# Shaping an antibody against a bacterial dehydrogenase

The target is a 3-hydroxyacyl-CoA dehydrogenase from Micrococcaceae, possibly just one domain of it. The binder is an antibody Fv.

Target sequence: MRALARTIAQAAVEVLAGTRPVQQLSRTLDPGCLAALQHRAALTRAHAASVQGGQSRLHRSPMVRSVHLCAVTDGVYEASLVVSEELRSRAVAMRLEGNNGAWKVTALEIG

Starting design: VH: QVQLVQSGAEVKKPGASVKVSCKAFGYTFTSNFIHWVRQAPGQGLEWVGFIYPTFGSTNYAQKFQGRVTMTRDTSISTAYMELSRLRSDDTAVYYCARPGNSIDALDIWGQGTMVTVSS VL: DIQMTQSPSSVSASVGDRVTIACRASESIGNELNWYQQRPGKAPQLLIYAASKLHSGVPSRFSGSGSGTDFTLTINSLQPEDFATYYCQQAESENLTFGGGTKLEIK

Computed backbone of the complex, before any changes:
Amino acid sequence: MRALARTIAQAAVEVLAGTRPVQQLSRTLDPGCLAALQHRAALTRAHAASVQGGQSRLHRSPMVRSVHLCAVTDGVYEASLVVSEELRSRAVAMRLEGNNGAWKVTALEIG
Amino acid sequence: QVQLVQSGAEVKKPGASVKVSCKAFGYTFTSNFIHWVRQAPGQGLEWVGFIYPTFGSTNYAQKFQGRVTMTRDTSISTAYMELSRLRSDDTAVYYCARPGNSIDALDIWGQGTMVTVSS
Amino acid sequence: DIQMTQSPSSVSASVGDRVTIACRASESIGNELNWYQQRPGKAPQLLIYAASKLHSGVPSRFSGSGSGTDFTLTINSLQPEDFATYYCQQAESENLTFGGGTKLEIK
């Protein structure tokens, strides 16, 4: 569970940074979380006009510094993470819900 | 039927690289981790690392950091493990495995791939 | 990394016996402990997850117990097919680690 929370948090922050397409999270985030992340990611697209065609970041990946995991009930976890970027750290909170081994994020908040 | 099918046995010289494949059947390949675990002859199980195929995210055991690369090709539902600068003590059976209903427990295992490193 | 220590390294027992295998973690792992059975020449098979939960299709003669650092696998009424090597594995860390194994030999 800890590994899953980490990989999702890193991927979500990469979407906000413009280095990961939001569609890669379409099976991992519920529709509400995906739409909210996509909307927030659109706010960074003004930078893309100066970069032409989706600039990659070759050596500045977000790094998860801590993961705090809480089992709420069977099949429900909540995670609090700190993700560091080049110039700042972000708090990430998520709720993970599972059904027969399939896990989805049903709540996502990125600081 | 959920199953993982690995590439065949390989014989390599010290200093070479090996790339083992693991093809997934009977489930959505991008919905679960693929772990790699090795076992030297007569020895115990040793975790090598994992990949999350949806994102391509990896985590490697410290012992293999800098020598192992895990990749995937989602178009053919296949994970790969490449180990470079092979030594004789890399001789082992290499398994791929995925979690089942518990994401923290390895339920489905490939048949294993024997990699022999000999001069 | 979290070190996993199994004991004994081997055990001999008769069909019908009760066998207990111990596993100790170098730090608390809560209940994030799995048990595997490996028969000679075969891939490992999941027996128990979350310290005490039987995996689907595993006979009820297998049971797991413990939490924190000390864990036990118990086989009641040993059968001939139980001749195998048993591994514990912690899943608290993202870096998984296995115990050294316990070889179960039938007298």

The site centers on the target's N-terminal helix, which offers nonpolar surface at Ala3, Leu4, Ile8 and Ala11, and positive charges at Arg2 and Arg6. Nearby lie Arg20, in a loop, and the helical residues Leu25 and Thr28.

H: and L: mark the binder's heavy and light chains, and unprefixed residues belong to the target. Numbering is sequential along each chain. All structures and binding changes here are computational predictions, not observations.

## 1. H:Tyr52 to Leu and L:Glu94 to Phe

Once both mutations are made, the binder is predicted to grip far more loosely than the starting design. Originally, H:Tyr52 in CDR-H2 rests against Leu4, and L:Glu94 in CDR-L3 forms a salt bridge with Arg6. The variant has no reliable pose, and either the lost ring or the lost charge could be responsible.

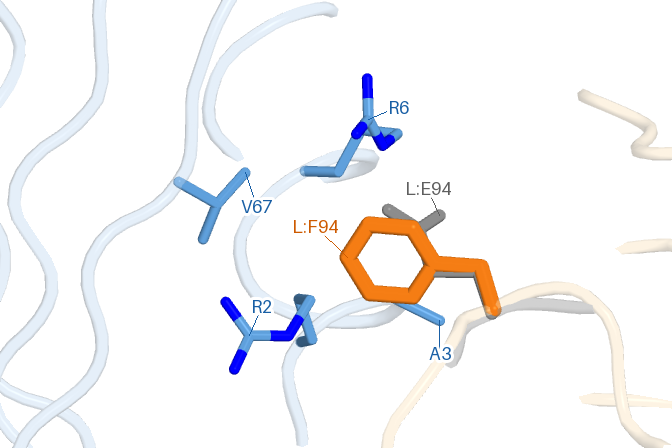
L:Glu94 to Phe, overlaid on the earlier pose near Arg2, Ala3 and Arg6, with the old side chain gray, the new one orange and target residues blue. Only one of the repeated predictions is pictured each time, with dashes for its possible hydrogen bonds; the description keeps to bonds found in a majority of the models.

## 2. H:Phe55 to Arg

The predicted outcome is a large loss against the starting design. H:Phe55 in CDR-H2 nestles among Thr7, Ile8, Ala11, Leu25 and Thr28, whereas the variant cannot be placed with confidence. A flexible, charged side chain probably suits this largely nonpolar patch poorly.

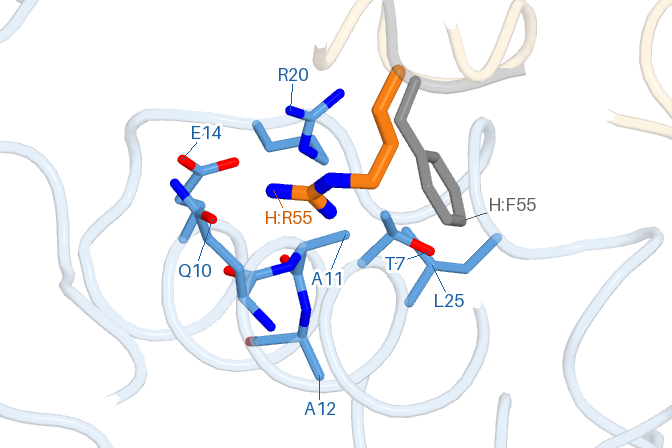
H:Phe55 to Arg, overlaid on the earlier pose near Thr7, Ala11, Arg20 and Leu25.

## 3. H:Ser57 to His

With histidine in place, predicted binding rises above that of the start. Serine at this CDR-H2 position only grazes Thr7. Histidine hydrogen-bonds to Thr7, Glu14 and Arg20 and lies against Gln10 and Ala11, while H:Phe55 gains packing against Arg20. Longer reach and a ring that can both donate and accept hydrogen bonds plausibly explain the gain. This becomes the best design so far.

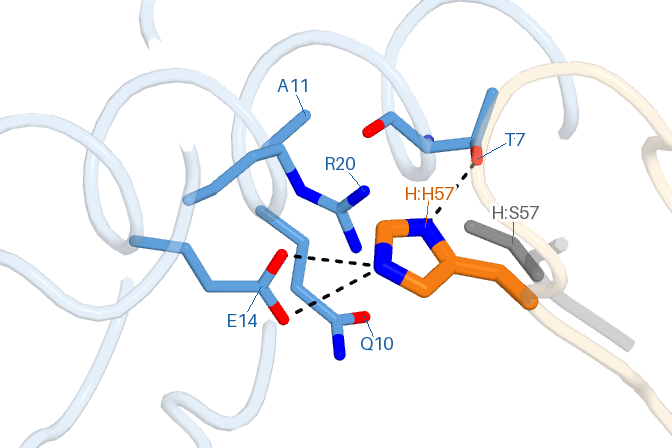
H:Ser57 to His, with Thr7, Gln10, Ala11, Glu14 and Arg20.

## 4. H:His57 to Thr

Once threonine is substituted, the modelled grip is looser than in design 3. Packing against Thr7 remains, but the hydrogen-bond network disappears. Although polar, threonine seems too short to reach Glu14 and Arg20, and histidine stays.

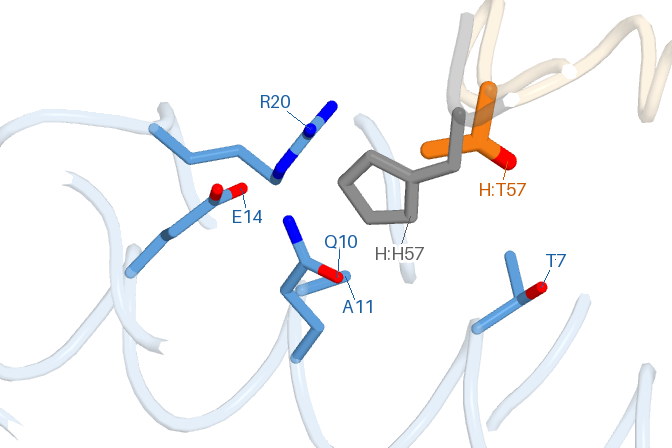
H:His57 to Thr, with Thr7, Glu14 and Arg20.

## 5. H:Tyr52 to Val

The computed result is a large loss relative to design 3. There the tyrosine lies against Leu4 and Thr7, but with valine no dependable pose emerges. A short, branched side chain presumably cannot reproduce tyrosine's particular fit to the helix.

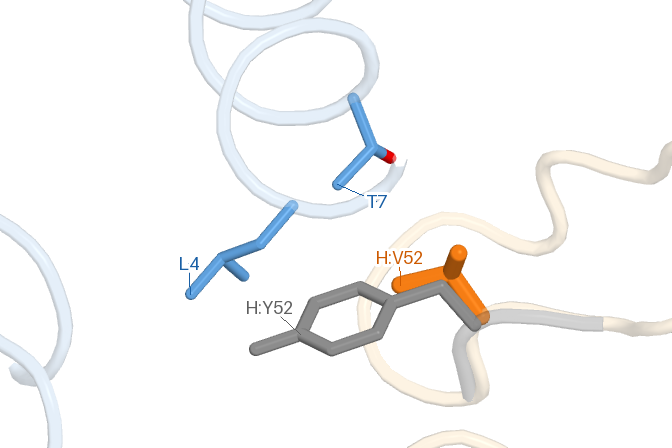
H:Tyr52 to Val, overlaid on the earlier pose beside Leu4 and Thr7.

## 6. H:Phe33 to Trp and H:His57 to Thr

With this pair in place, predicted binding falls far below design 3. Beforehand, H:Phe33 in CDR-H1 covers Ala3 and Leu4, and H:His57 holds its polar network. Afterward, the pose is uncertain. Threonine alone costs less in design 4, so tryptophan appears to add harm, perhaps by crowding the helix.

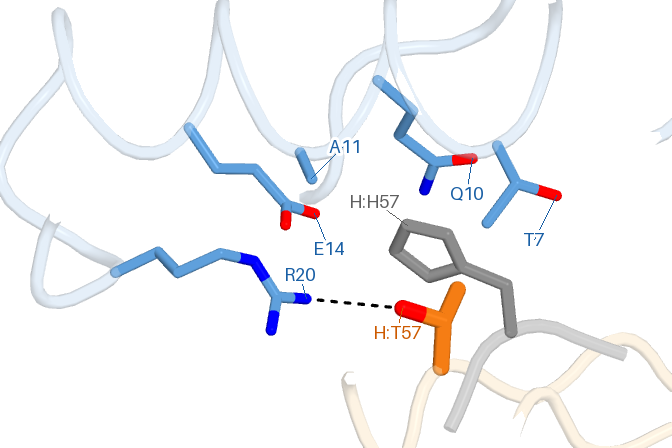
H:His57 to Thr, with Thr7, Gln10, Glu14 and Arg20.

## 7. H:Thr54 to Met and H:Phe55 to Asp

Once these CDR-H2 neighbors change, the binder is expected to hold far more loosely than design 3. H:Thr54 only brushes Gln24, while H:Phe55 covers the patch around Ile8 and Leu25. The variant yields no trustworthy pose. Burying aspartate's charge would be costly, but the two effects cannot be separated.

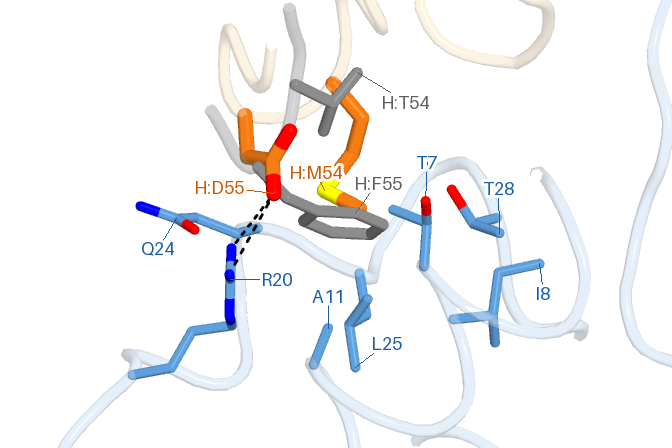
H:Thr54 to Met and H:Phe55 to Asp, with Ile8, Arg20, Gln24 and Leu25.

## 8. H:Asn32 to Phe and H:His57 to Thr

The predicted effect on target engagement is a loss against design 3. H:Asn32 in CDR-H1 has no stable contact, whereas phenylalanine reaches Gly101. Threonine hydrogen-bonds to Thr7 but misses Glu14 and Arg20, and H:Phe55 loses its backbone hydrogen bond to Arg20. The new packing apparently fails to compensate.

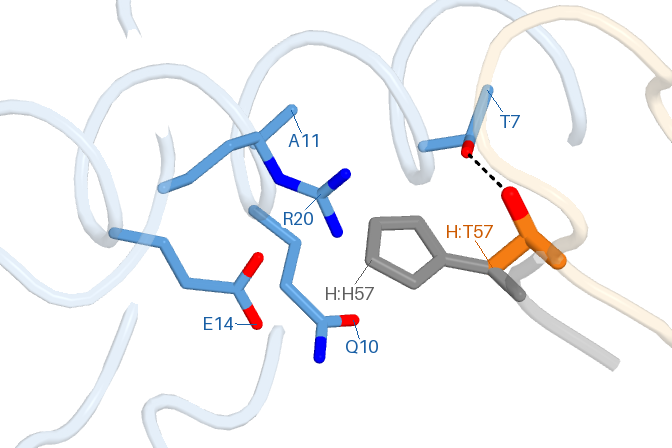
H:His57 to Thr, with Thr7, Ala11, Glu14 and Arg20.

## 9. H:Thr54 to Tyr

With tyrosine in place, computed binding drops far below design 3. Threonine makes only glancing contact with Gln24, and the variant has no convincing pose, so the contacts do not explain the size of the loss. There may be little room for a large side chain here.

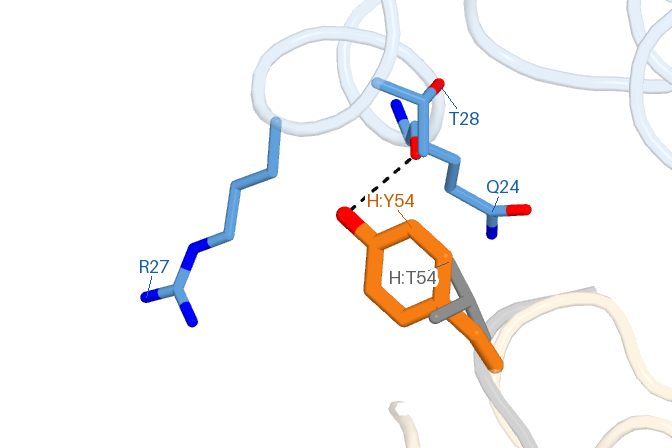
H:Thr54 to Tyr, with Gln24, Arg27 and Thr28.

## 10. H:Phe55 to Val

Once valine replaces the ring, the predicted grip is far looser than in design 3. Phenylalanine spans Thr7, Ile8, Ala11, Arg20 and Leu25, while the variant cannot be reliably positioned. Valine is also nonpolar, which suggests that this patch requires size and shape as well as hydrophobicity.

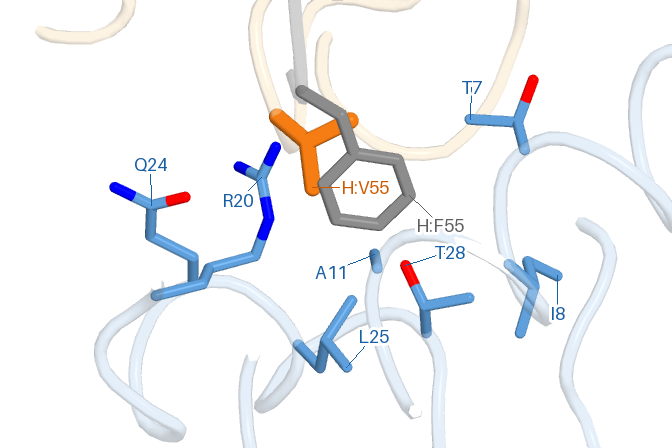
H:Phe55 to Val, with Thr7, Ile8, Ala11, Arg20 and Leu25.

## 11. H:Asn32 to Ala and H:Gly100 to Asn

The predicted outcome is an improvement on design 3. Neither position contacts the target steadily, before or after, so contacts offer no explanation. Replacing a flexible glycine might steady CDR-H3, but neither mutation can be credited alone. Both carry forward in the best design so far.

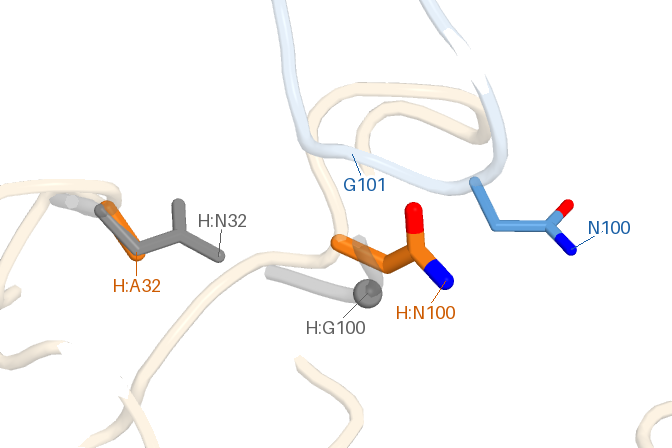
H:Asn32 to Ala and H:Gly100 to Asn, with the target's Asn100 and Gly101.

## 12. H:Tyr52 to Phe

With phenylalanine in place, modelled binding falls far below design 11. Only a hydroxyl is removed, yet the pose becomes unreliable. Tyrosine's contacts with Leu4 and Thr7 involve packing alone, which leaves this unexplained. The hydroxyl may support the local fit or the loop's shape.

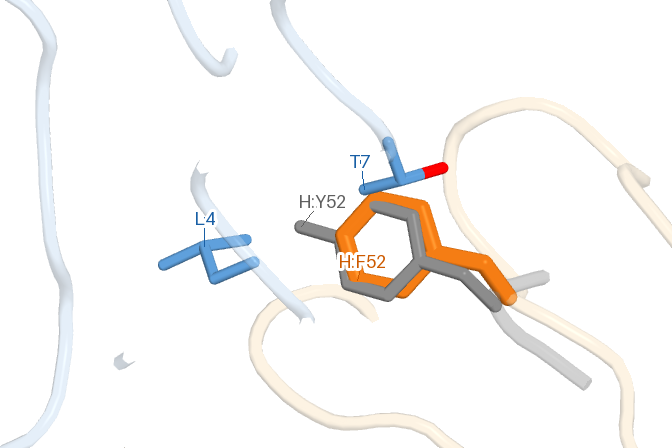
H:Tyr52 to Phe, with Leu4 and Thr7.

## 13. H:His57 to Thr and L:Glu92 to Tyr

Once both are changed, the expected grip is far looser than in design 11. Histidine's network gives way to faint contacts, and H:Phe55 loses its packing against Arg20. In CDR-L3, tyrosine leans on Arg2 where glutamate formed a salt bridge, although L:Glu32 now pairs with that arginine. Both mutations may contribute to the loss.

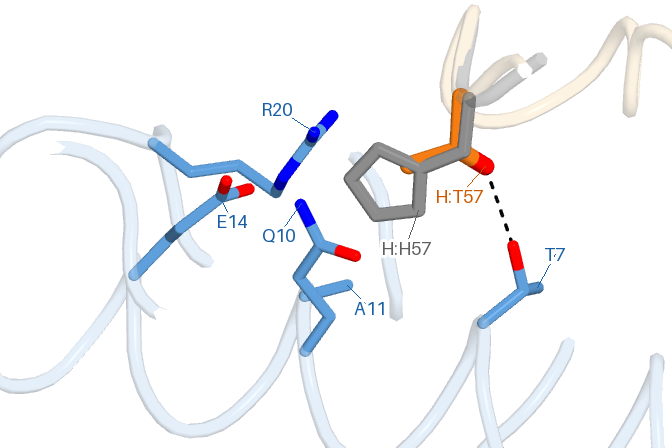
H:His57 to Thr, with Thr7, Gln10 and Arg20.

## 14. H:Phe55 to Glu

The computed outcome is a large loss against design 11. Glutamate keeps only the Leu25 contact, and the binder shifts. CDR-H3 gains contacts with Met1, Arg2 and Ala3, but H:Phe50 leaves Ala3, H:Tyr52 leaves Thr7, and H:His57 loses its bond to the Thr7 backbone. The ring therefore seems to help position its neighbors.

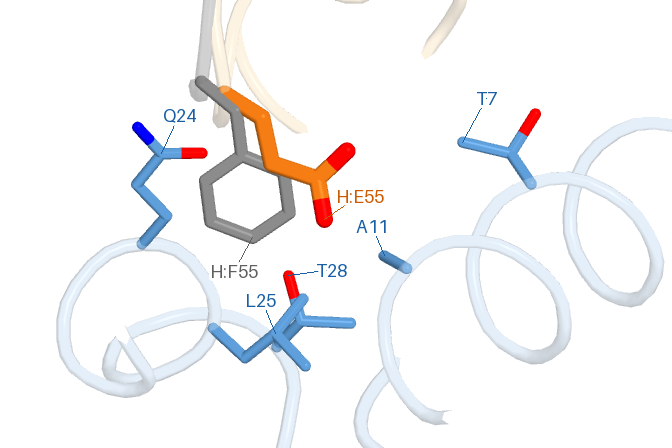
H:Phe55 to Glu, with the earlier binder overlaid on the new pose near Thr7, Ala11 and Leu25.

## 15. H:Ser102 to Asn

With asparagine in place, predicted binding stays about level with design 11. This CDR-H3 serine hydrogen-bonds to the backbone of Gly101, whereas asparagine only skims the target's Asn100, Gly101 and Trp103. That bond appears to matter little, but the change brings no gain and serine stays.

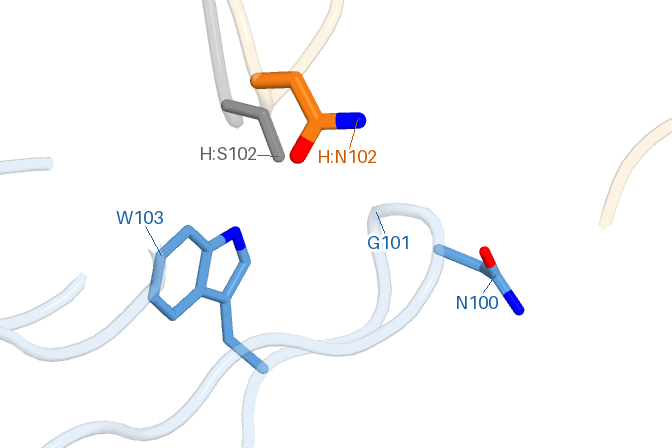
H:Ser102 to Asn, with the target's Asn100, Gly101 and Trp103.

## 16. H:Pro99 to Tyr

Once this CDR-H3 mutation is made, the binder is predicted to grip more tightly than design 11. Proline has no lasting contact, and tyrosine only just reaches Met1. However, H:Asn101 now packs against Leu4, and H:Ser102 hydrogen-bonds to Trp103. The benefit is probably indirect, with the loop settling differently without proline's backbone constraint. This becomes the best design so far.

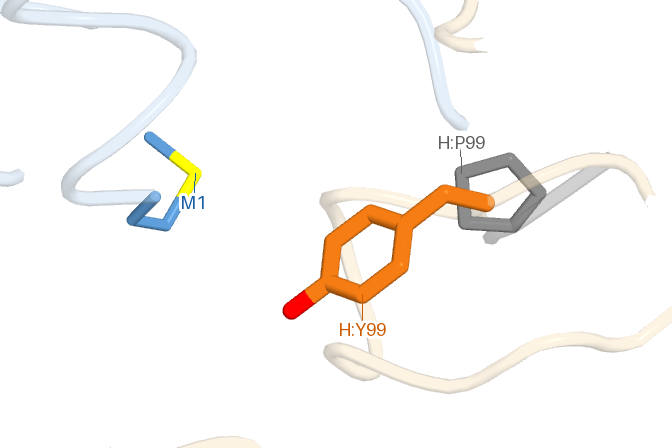
H:Pro99 to Tyr, with Met1.

## 17. H:Phe55 to Val and H:Tyr99 to Met

The predicted result is a large loss against design 16. Valine keeps the backbone hydrogen bond to Arg20 but none of the ring's packing, and methionine gives up the light touch on Met1. H:His57 also loses contacts with Thr7, Gln10 and Ala11. Design 10 suggests that valine could account for much of this, while methionine's share is unknown.

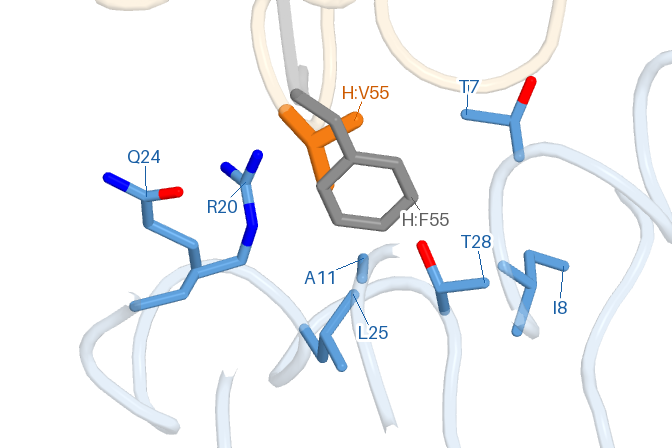
H:Phe55 to Val, with Ile8, Ala11, Arg20, Leu25 and Thr28.

## What this target wants from a binder

Design 16 is the best overall, with far better predicted binding than the start. It carries H:Asn32 to Ala, H:Ser57 to His, H:Pro99 to Tyr and H:Gly100 to Asn.

Final design: VH: QVQLVQSGAEVKKPGASVKVSCKAFGYTFTSAFIHWVRQAPGQGLEWVGFIYPTFGHTNYAQKFQGRVTMTRDTSISTAYMELSRLRSDDTAVYYCARYNNSIDALDIWGQGTMVTVSS VL: DIQMTQSPSSVSASVGDRVTIACRASESIGNELNWYQQRPGKAPQLLIYAASKLHSGVPSRFSGSGSGTDFTLTINSLQPEDFATYYCQQAESENLTFGGGTKLEIK

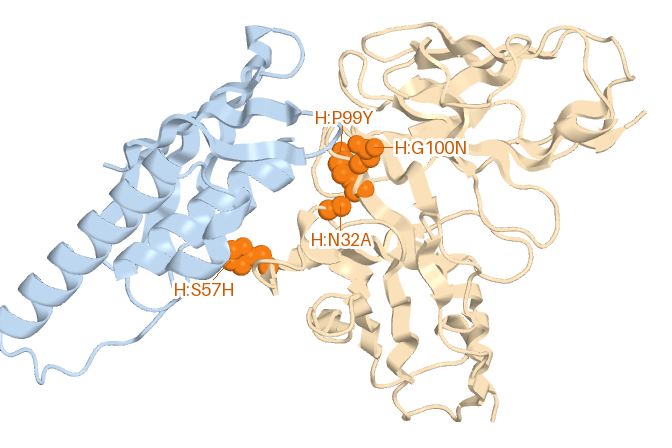
The final complex, with the target pale blue, the binder pale orange and side chains that differ from the start as orange spheres.

The predictions favor an aromatic surface against the N-terminal helix. H:Phe33, H:Phe50 and H:Tyr52 cover Ala3, Leu4 and Thr7, while H:Phe55 fills the patch extending to Leu25 and Thr28. Polar contacts flank this core: H:His57 links Thr7, Glu14 and Arg20, H:Asp104 bonds to the Met1 backbone, and the acidic L:Glu92 and L:Glu94 pair with Arg2 and Arg6. They also favor H:Tyr99 and the combination of H:Ala32 with H:Asn100, probably for indirect reasons.

The predictions disfavor small or charged residues at H:55, serine or threonine at H:57, tyrosine at H:54, and replacing H:Tyr52, even with phenylalanine. Tryptophan at H:33 and removal of either CDR-L3 glutamate also look best avoided, though that evidence comes only from paired mutations.